Editing a nanobody against an AMMECR1 domain-containing protein

The target is a bacterial AMMECR1 domain-containing protein: MEPFPHAKQAIAIARNALEAAVQGKTYRLPRDVPPELTSRRAGVFLTLVKNGKLRACWGTLEPQHRHIAEEIVASARGVLTRDTRFPPLRADEIDRVRIILTIVISPPQPTSPARIRPREHGVLVRSGNRSAVVLPHEGRTVRRMLTLARQKARIREGEAVDVYVFRVVTIEEPTPPKPLRSPAVPAPPPPAGHAERPLSEAPLARGW

The starting binder is a nanobody, numbered sequentially along its chain: EVQLVESGGGLVQAGGSLRLSCVASGITFDTYINAWYRQPPGNERDWVATILVGRTDYADSVKGRFTVSRDNAKNTLYLQMNSLEPEDTATYYCWDFNNRIWGQGTLVTVSS

The predicted pose of the binder on its target:
Amino acid sequence: MEPFPHAKQAIAIARNALEAAVQGKTYRLPRDVPPELTSRRAGVFLTLVKNGKLRACWGTLEPQHRHIAEEIVASARGVLTRDTRFPPLRADEIDRVRIILTIVISPPQPTSPARIRPREHGVLVRSGNRSAVVLPHEGRTVRRMLTLARQKARIREGEAVDVYVFRVVTIEEPTPPKPLRSPAVPAPPPPAGHAERPLSEAPLARGW
Amino acid sequence: EVQLVESGGGLVQAGGSLRLSCVASGITFDTYINAWYRQPPGNERDWVATILVGRTDYADSVKGRFTVSRDNAKNTLYLQMNSLEPEDTATYYCWDFNNRIWGQGTLVTVSS
């Protein structure tokens, strides 16, 4: 049994939305998206992996759109440019990235570092108006997850921080087909030269 | 509007068993993802168990002792708690994914 209803269609929506976004096109959901994806709301994150390493990640902890399918589409647009740790995704990379779709299935709960379980828990850190999320696959130890979260939120070492955990369902795209030998996909326009590091202005910062 | 009401809590000796119920009323209970949490006295609320379609997940501290189940025809979520320990003393809450609501809680006290 799939851990989430219509997981294959959910990941296909993510792939198609990402492909449209990288080409500057608007993606429209098909009319036949299953009601399990259009009648429920959850926060989602879309993570891109290239050569076994993180390429970009974007999403929100709380739902910001009408339902999960629209949330996936919005995350695909956001992941293209909003993770300022990385250059914007280029069209010529699209066949070499693998998608990991993360669906938030619990409310965030306050916790302490001793109670965080890497690879199982997502982590939210907050200090004042700054916050950031680290997903279970982004760090192998509590120390690394918390370090990443502080860096994403621009929370200095030594600043007091509130820590929360949440649970997820993770849907991984199958290994992509071999790269095509056909004519190259047109390159995206050059990025605007954005240099901002953290995701602190992402909707997830306020939505728990 | 959906309301969630937990019941079945009480005082039990260590080693005993309790079965908690969470009944949804007001509208049809969404049966996709439901969860149990607990809040020990003076502590934060903690995850206990989650039921999805075809899958159940448990916190390590309760694995093998607690079983979550669901009766969709009765709009009811259950938590069977066996081999109870004093550390299981808490107010137990159910949570519904789609409606994003909590129940009011039911107190379980495990005495040595």

All structures and binding outcomes here are computed predictions, not measurements.

Round 1. What happens to binding if we give the binder F29E, L52I and N98S?

Prediction: Binding gets weaker, so the starting design remains the running best. Binder N98, in CDR3, lies against target R40, L52 in CDR2 grazes target P3 and V169, and F29 in CDR1 has no lasting contact. A shorter serine might lose touch with R40, but the variant cannot be placed reliably, and no single edit can be blamed.

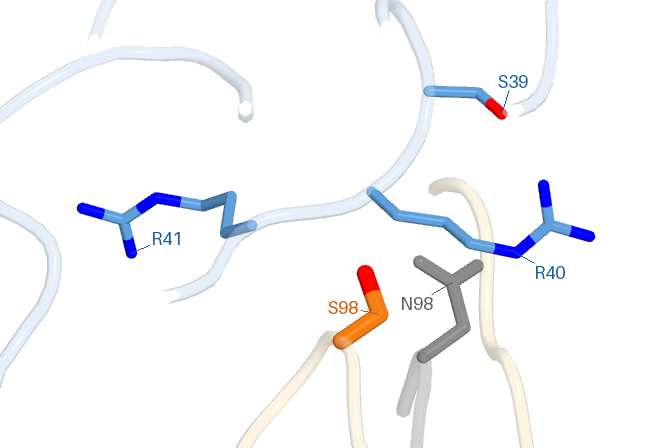
N98S near target S39, R40 and R41, with the old side chain gray, the new one orange and target residues blue. Only one of the repeated predictions is pictured each time, with dashes for its possible hydrogen bonds; the text goes by what most predictions agree on, which may be fewer bonds.

Round 2. Would the G54N variant be preferred over the running best?

Prediction: No; neither binds better, and glycine stays. This CDR2 position brushes target M1, and asparagine extends that faint contact to target E2. Binder Y32 also picks up target E36, with no evident net benefit.

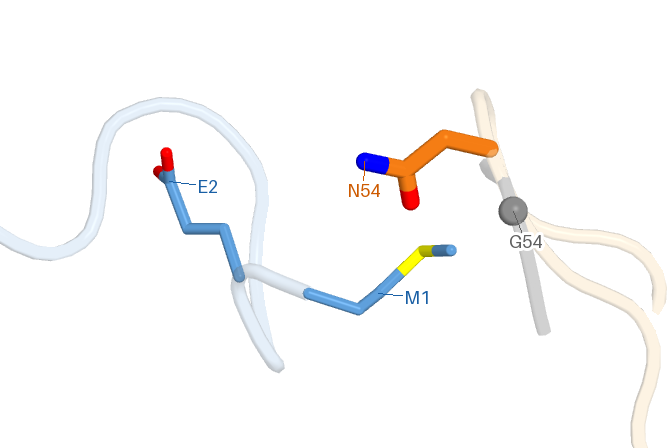
G54N beside target M1 and E2.

Round 3. Is binding lower or higher after L52P, N98Y and R100Q?

Prediction: Lower, and the edits are dropped. Binder R100, in CDR3, forms a salt bridge with target E62 and rests on target P63. Glutamine gives up that charge, proline restricts the CDR2 backbone, and tyrosine adds bulk where N98 meets target R40. Any of these might matter, since the new arrangement is uncertain.

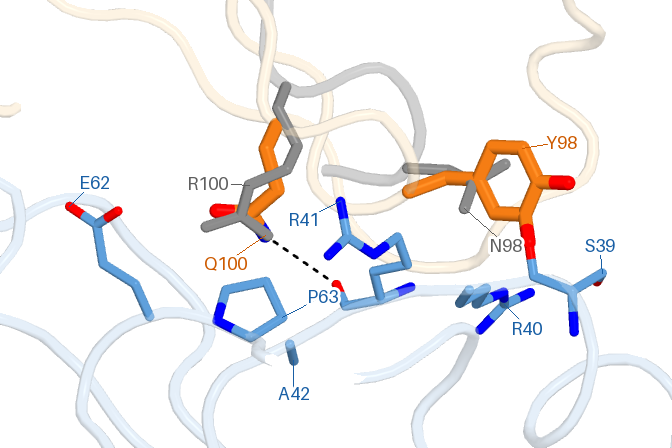
N98Y and R100Q with target R40, R41, E62 and P63.

Round 4. What does G54M do to the interaction with the target?

Prediction: It loosens the interaction, so G54 is kept. Glycine only skims target M1, and methionine's contacts are unresolved. Since asparagine is tolerated here, the trouble may be a long, nonpolar side chain at the interface's rim.

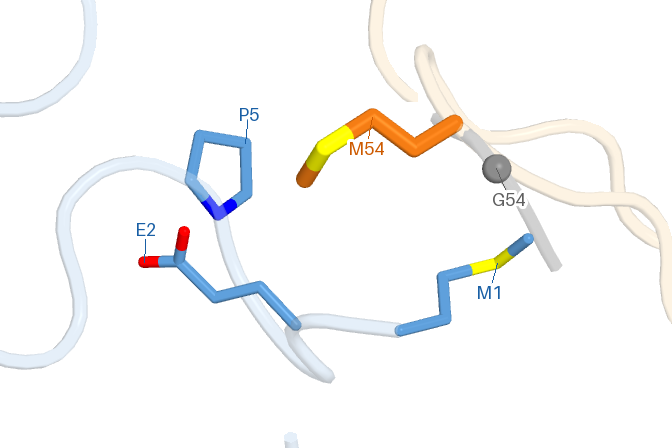
G54M with target M1, E2 and P5.

Round 5. What happens to binding if we go with F97K?

Prediction: It weakens, and F97 stays. This CDR3 ring sits against target R40, A42 and I105. No dependable fit emerges for lysine, whose positive charge would plausibly be unwelcome between an arginine and nonpolar side chains.

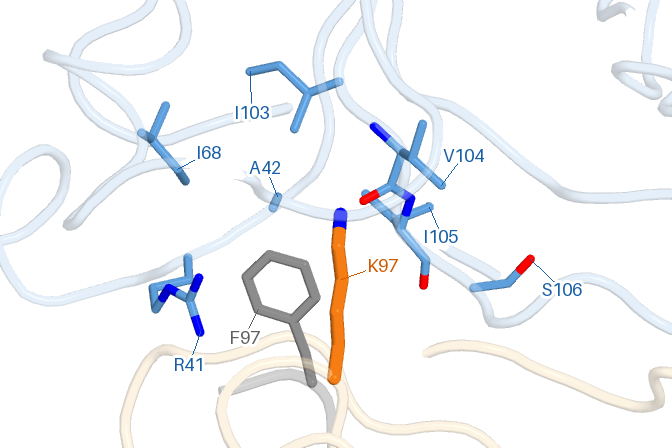
F97K overlaid on the earlier design's pose, near target R41, A42 and I105.

Round 6. Would a variant with D30Q, Y32M and W95Y be preferred for engaging the target?

Prediction: No, the running best binds better and stands. In CDR1, binder D30 forms a salt bridge with target R40, while Y32 hydrogen-bonds to the backbone of target P3 and leans on target F4, P5 and R40. Binder W95, in CDR3, covers target I105, S106 and P107. The edits remove a charge and Y32's hydroxyl and shrink a ring, but their separate costs and new contacts are unknown.

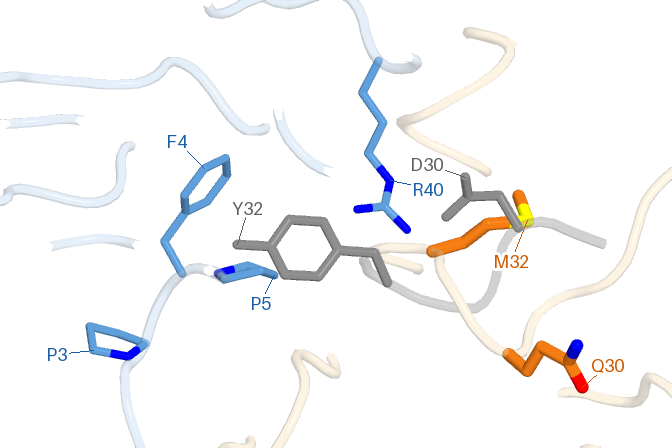
Y32M and D30Q overlaid on the earlier design's pose, with target P3, F4, P5 and R40.

Round 7. Is binding lower or higher after W95I and R100H?

Prediction: Lower, so neither is kept. Isoleucine offers target I105 through P107 less surface than tryptophan, and mostly neutral histidine is a poor charge partner for target E62. Both explanations are tentative, as the variant has no clear placement.

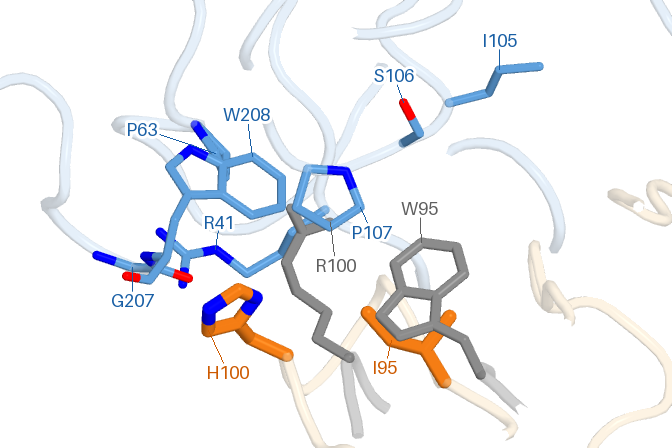
R100H and W95I with target P63, I105, S106 and P107.

Round 8. What does I33M do to the interaction?

Prediction: It loosens it, and I33 remains. This CDR1 isoleucine meets target I105 in a nonpolar contact. Where methionine would settle is unclear, but it is also nonpolar, which suggests that isoleucine's compact, branched shape matters.

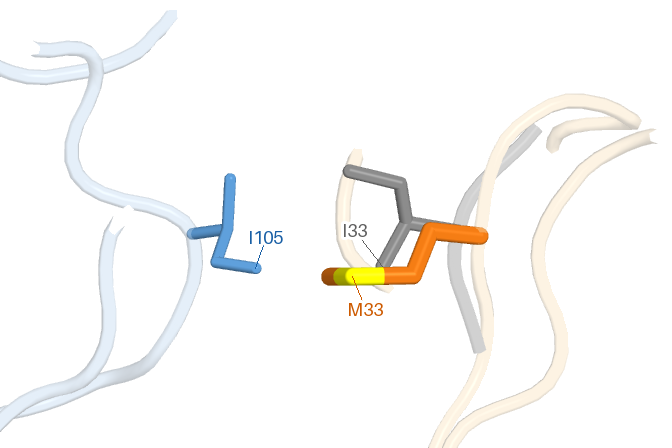
I33M beside target I105.

Round 9. What happens to binding with N99S and R100Q?

Prediction: Binding gets weaker, and both are discarded. Binder N99, in CDR3, has no persistent target partner, so losing R100's salt bridge to target E62 is the visible suspect. Yet N99S could alter the loop's shape, and there is no trustworthy structure to decide between them.

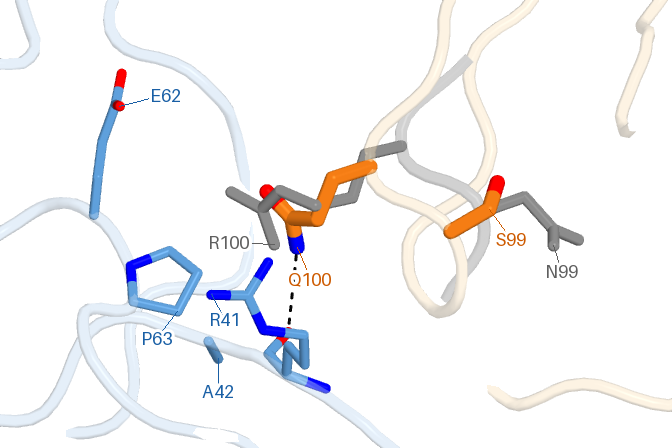
R100Q and N99S with target R41, A42, E62 and P63.

Round 10. Would a variant with D30N, Y32A and L52V be preferred over the running best?

Prediction: No, the running best binds better and is retained. Asparagine removes the charge facing target R40, alanine strips the ring from target F4 and P5, and valine shortens a side chain that scarcely reaches the target already. Lost contact is a reasonable guess, though the resulting geometry is uncertain.

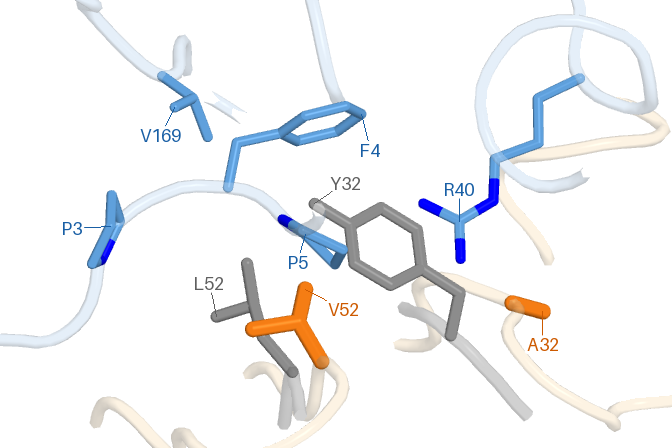
Y32A and L52V with target P3, F4, P5, R40 and V169.

Round 11. Is binding lower or higher after L52I, R55S and R100Q?

Prediction: Lower, and nothing carries forward. Binder L52 and R55, both in CDR2, make only glancing contact around target P3, whereas R100 pairs with target E62. The variant cannot be positioned with confidence. R100Q has now appeared in three setbacks, but always with other edits, so its own effect is unknown.

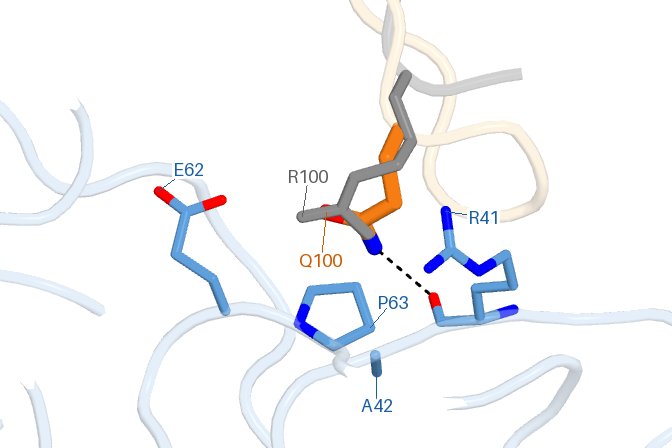
R100Q with target R41, A42, E62 and P63.

Round 12. What do Y32M and L52I do to the interaction?

Prediction: They tighten it, and this becomes the running best. Binder M32 gives up tyrosine's hydrogen bond to target P3 but keeps target F4, P5 and R40 and adds E36. Binder I52 settles against target P5, where leucine only grazed P3 and V169. Meanwhile, binder F97 shifts from target R40 to R41.

A closer nonpolar fit around P5 may outweigh the lost bond, though neither edit can be credited alone. Both appeared in losing combinations earlier, so a failed group does not rule out its members.

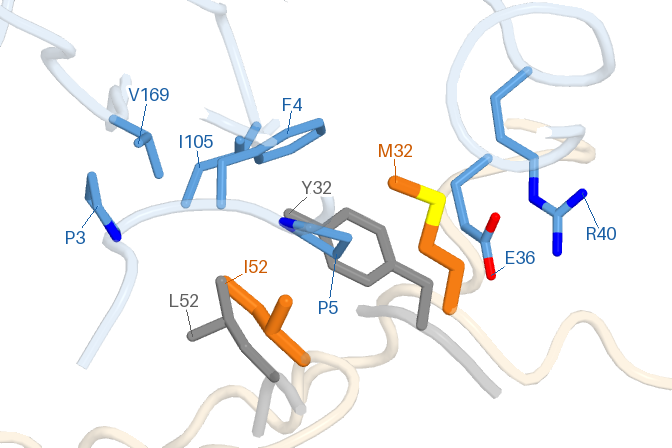
Y32M and L52I with target P3, F4, P5, E36 and R40.

Round 13. What happens to binding if we go with R55I and F97K?

Prediction: It gets much weaker, and both are dropped. In the running best, binder R55 rests on target P3, and F97 on target R41, A42 and I105. The new contacts cannot be assigned. Lysine may again be bringing charge to an unsuitable spot, and R55I may add to the loss.

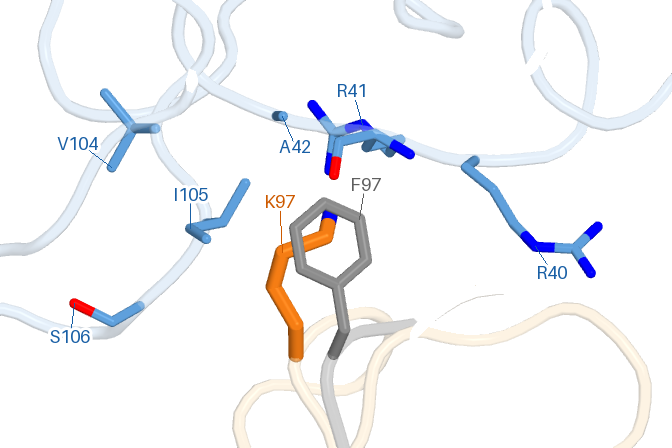
F97K overlaid on the earlier design's pose, with target R40, R41, A42 and I105.

Round 14. Would the F97N variant be preferred for engaging the target?

Prediction: Yes, it binds far better and becomes the running best. Binder N97 gives up the ring's contacts with target R41 and A42, stays against target I105, and hydrogen-bonds to the backbone of target V104 and S106. Binder I52 also reaches I105, and binder N98 gains a hydrogen bond to the backbone of R41.

This lone edit earns the credit. A short, neutral amide can both donate and accept hydrogen bonds, so it probably satisfies backbone groups that phenylalanine cannot, without lysine's length or charge.

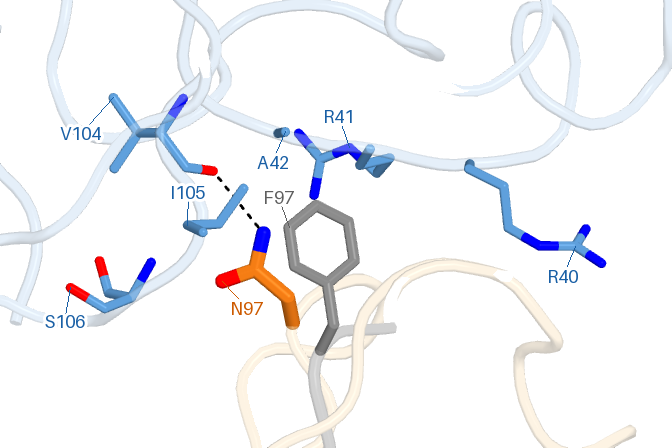
F97N with target R41, A42, V104, I105 and S106.

Round 15. Is binding lower or higher after R55S and N98R?

Prediction: Far lower, so the running best holds. Binder R55 now lies against target M1 and P3 and hydrogen-bonds to P3's backbone, while N98 touches target R40 and bonds to R41's backbone. Serine may be too short, and arginine may be repelled by those two target arginines. No reliable structure separates these possibilities.

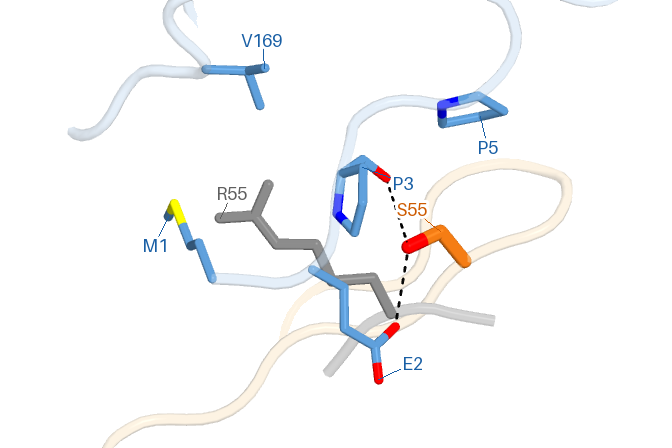
R55S with target M1, E2, P3 and P5.

Round 16. What do T31S, V53G and R100Q do to the interaction?

Prediction: They tighten it, and all three join the running best. In CDR1, S31 brushes target R40 as threonine did. In CDR2, G53 retains only a trace of valine's contact with target P5. Binder Q100 stays on target P63 but loses the salt bridge to E62. These contacts do not explain the gain, though they suggest the bridge is dispensable in this setting.

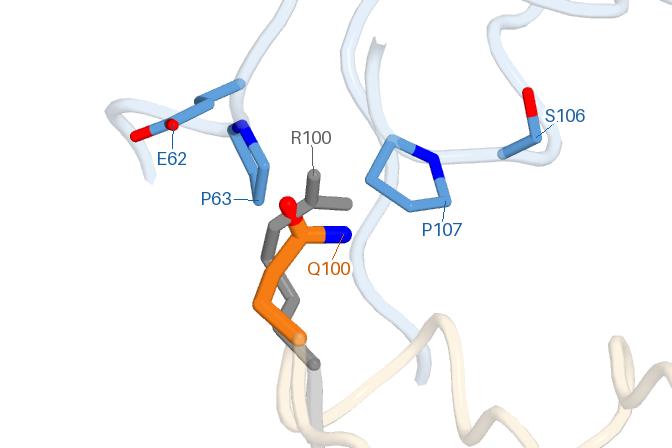
R100Q with target E62, P63, S106 and P107.

Round 17. What happens to binding with M32Y and N98R?

Prediction: It gets much weaker, and neither is adopted. Binder M32 fits against target F4, P5, E36 and R40, and N98 holds the backbone of target R41. The variant's placement is doubtful. N98R features in two large losses, consistent with charge repulsion, but the restored tyrosine may also fit the edited binder poorly.

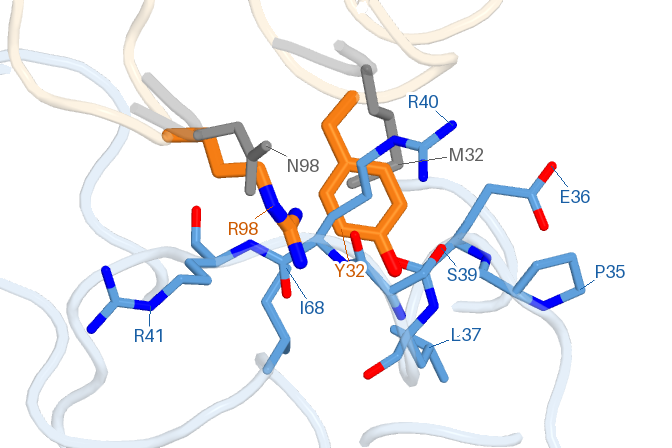
M32Y and N98R overlaid on the earlier design's pose, with target E36, R40 and R41.

The best design overall carries T31S, Y32M, L52I, V53G, F97N and R100Q, and is predicted to bind far better than the start: EVQLVESGGGLVQAGGSLRLSCVASGITFDSMINAWYRQPPGNERDWVATIIGGRTDYADSVKGRFTVSRDNAKNTLYLQMNSLEPEDTATYYCWDNNNQIWGQGTLVTVSS

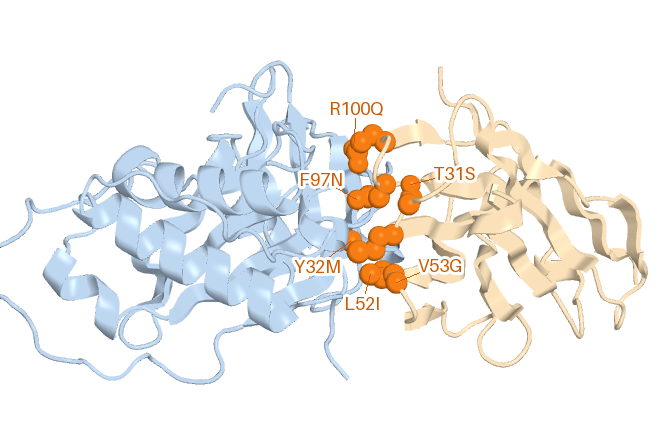
The whole final complex, with the target pale blue, the binder pale orange and side chains that differ from the start as orange spheres.

The predictions favor small, neutral amides at binder positions 97 and 98, bonding to the backbone of target V104 and R41, with the clearest evidence for N97. They also favor nonpolar M32, I33 and I52 over the patch formed by target F4, P5 and I105, and retain acidic D30 at target R40 and aromatic W95 at target P107. Position 100 can be glutamine against target P63, at least alongside S31 and G53.

The binder's framework contributes contacts that no round tests. D46 and D60 form salt bridges with target R115 and R117, W47 meets target R167, and E44, R45 and W102 lie along target P107 to P110.

The predictions disfavor lysine at binder position 97 and methionine at 33 or 54. On the weaker evidence of combined edits, they also discourage arginine at 98 and replacing D30, R55 or W95.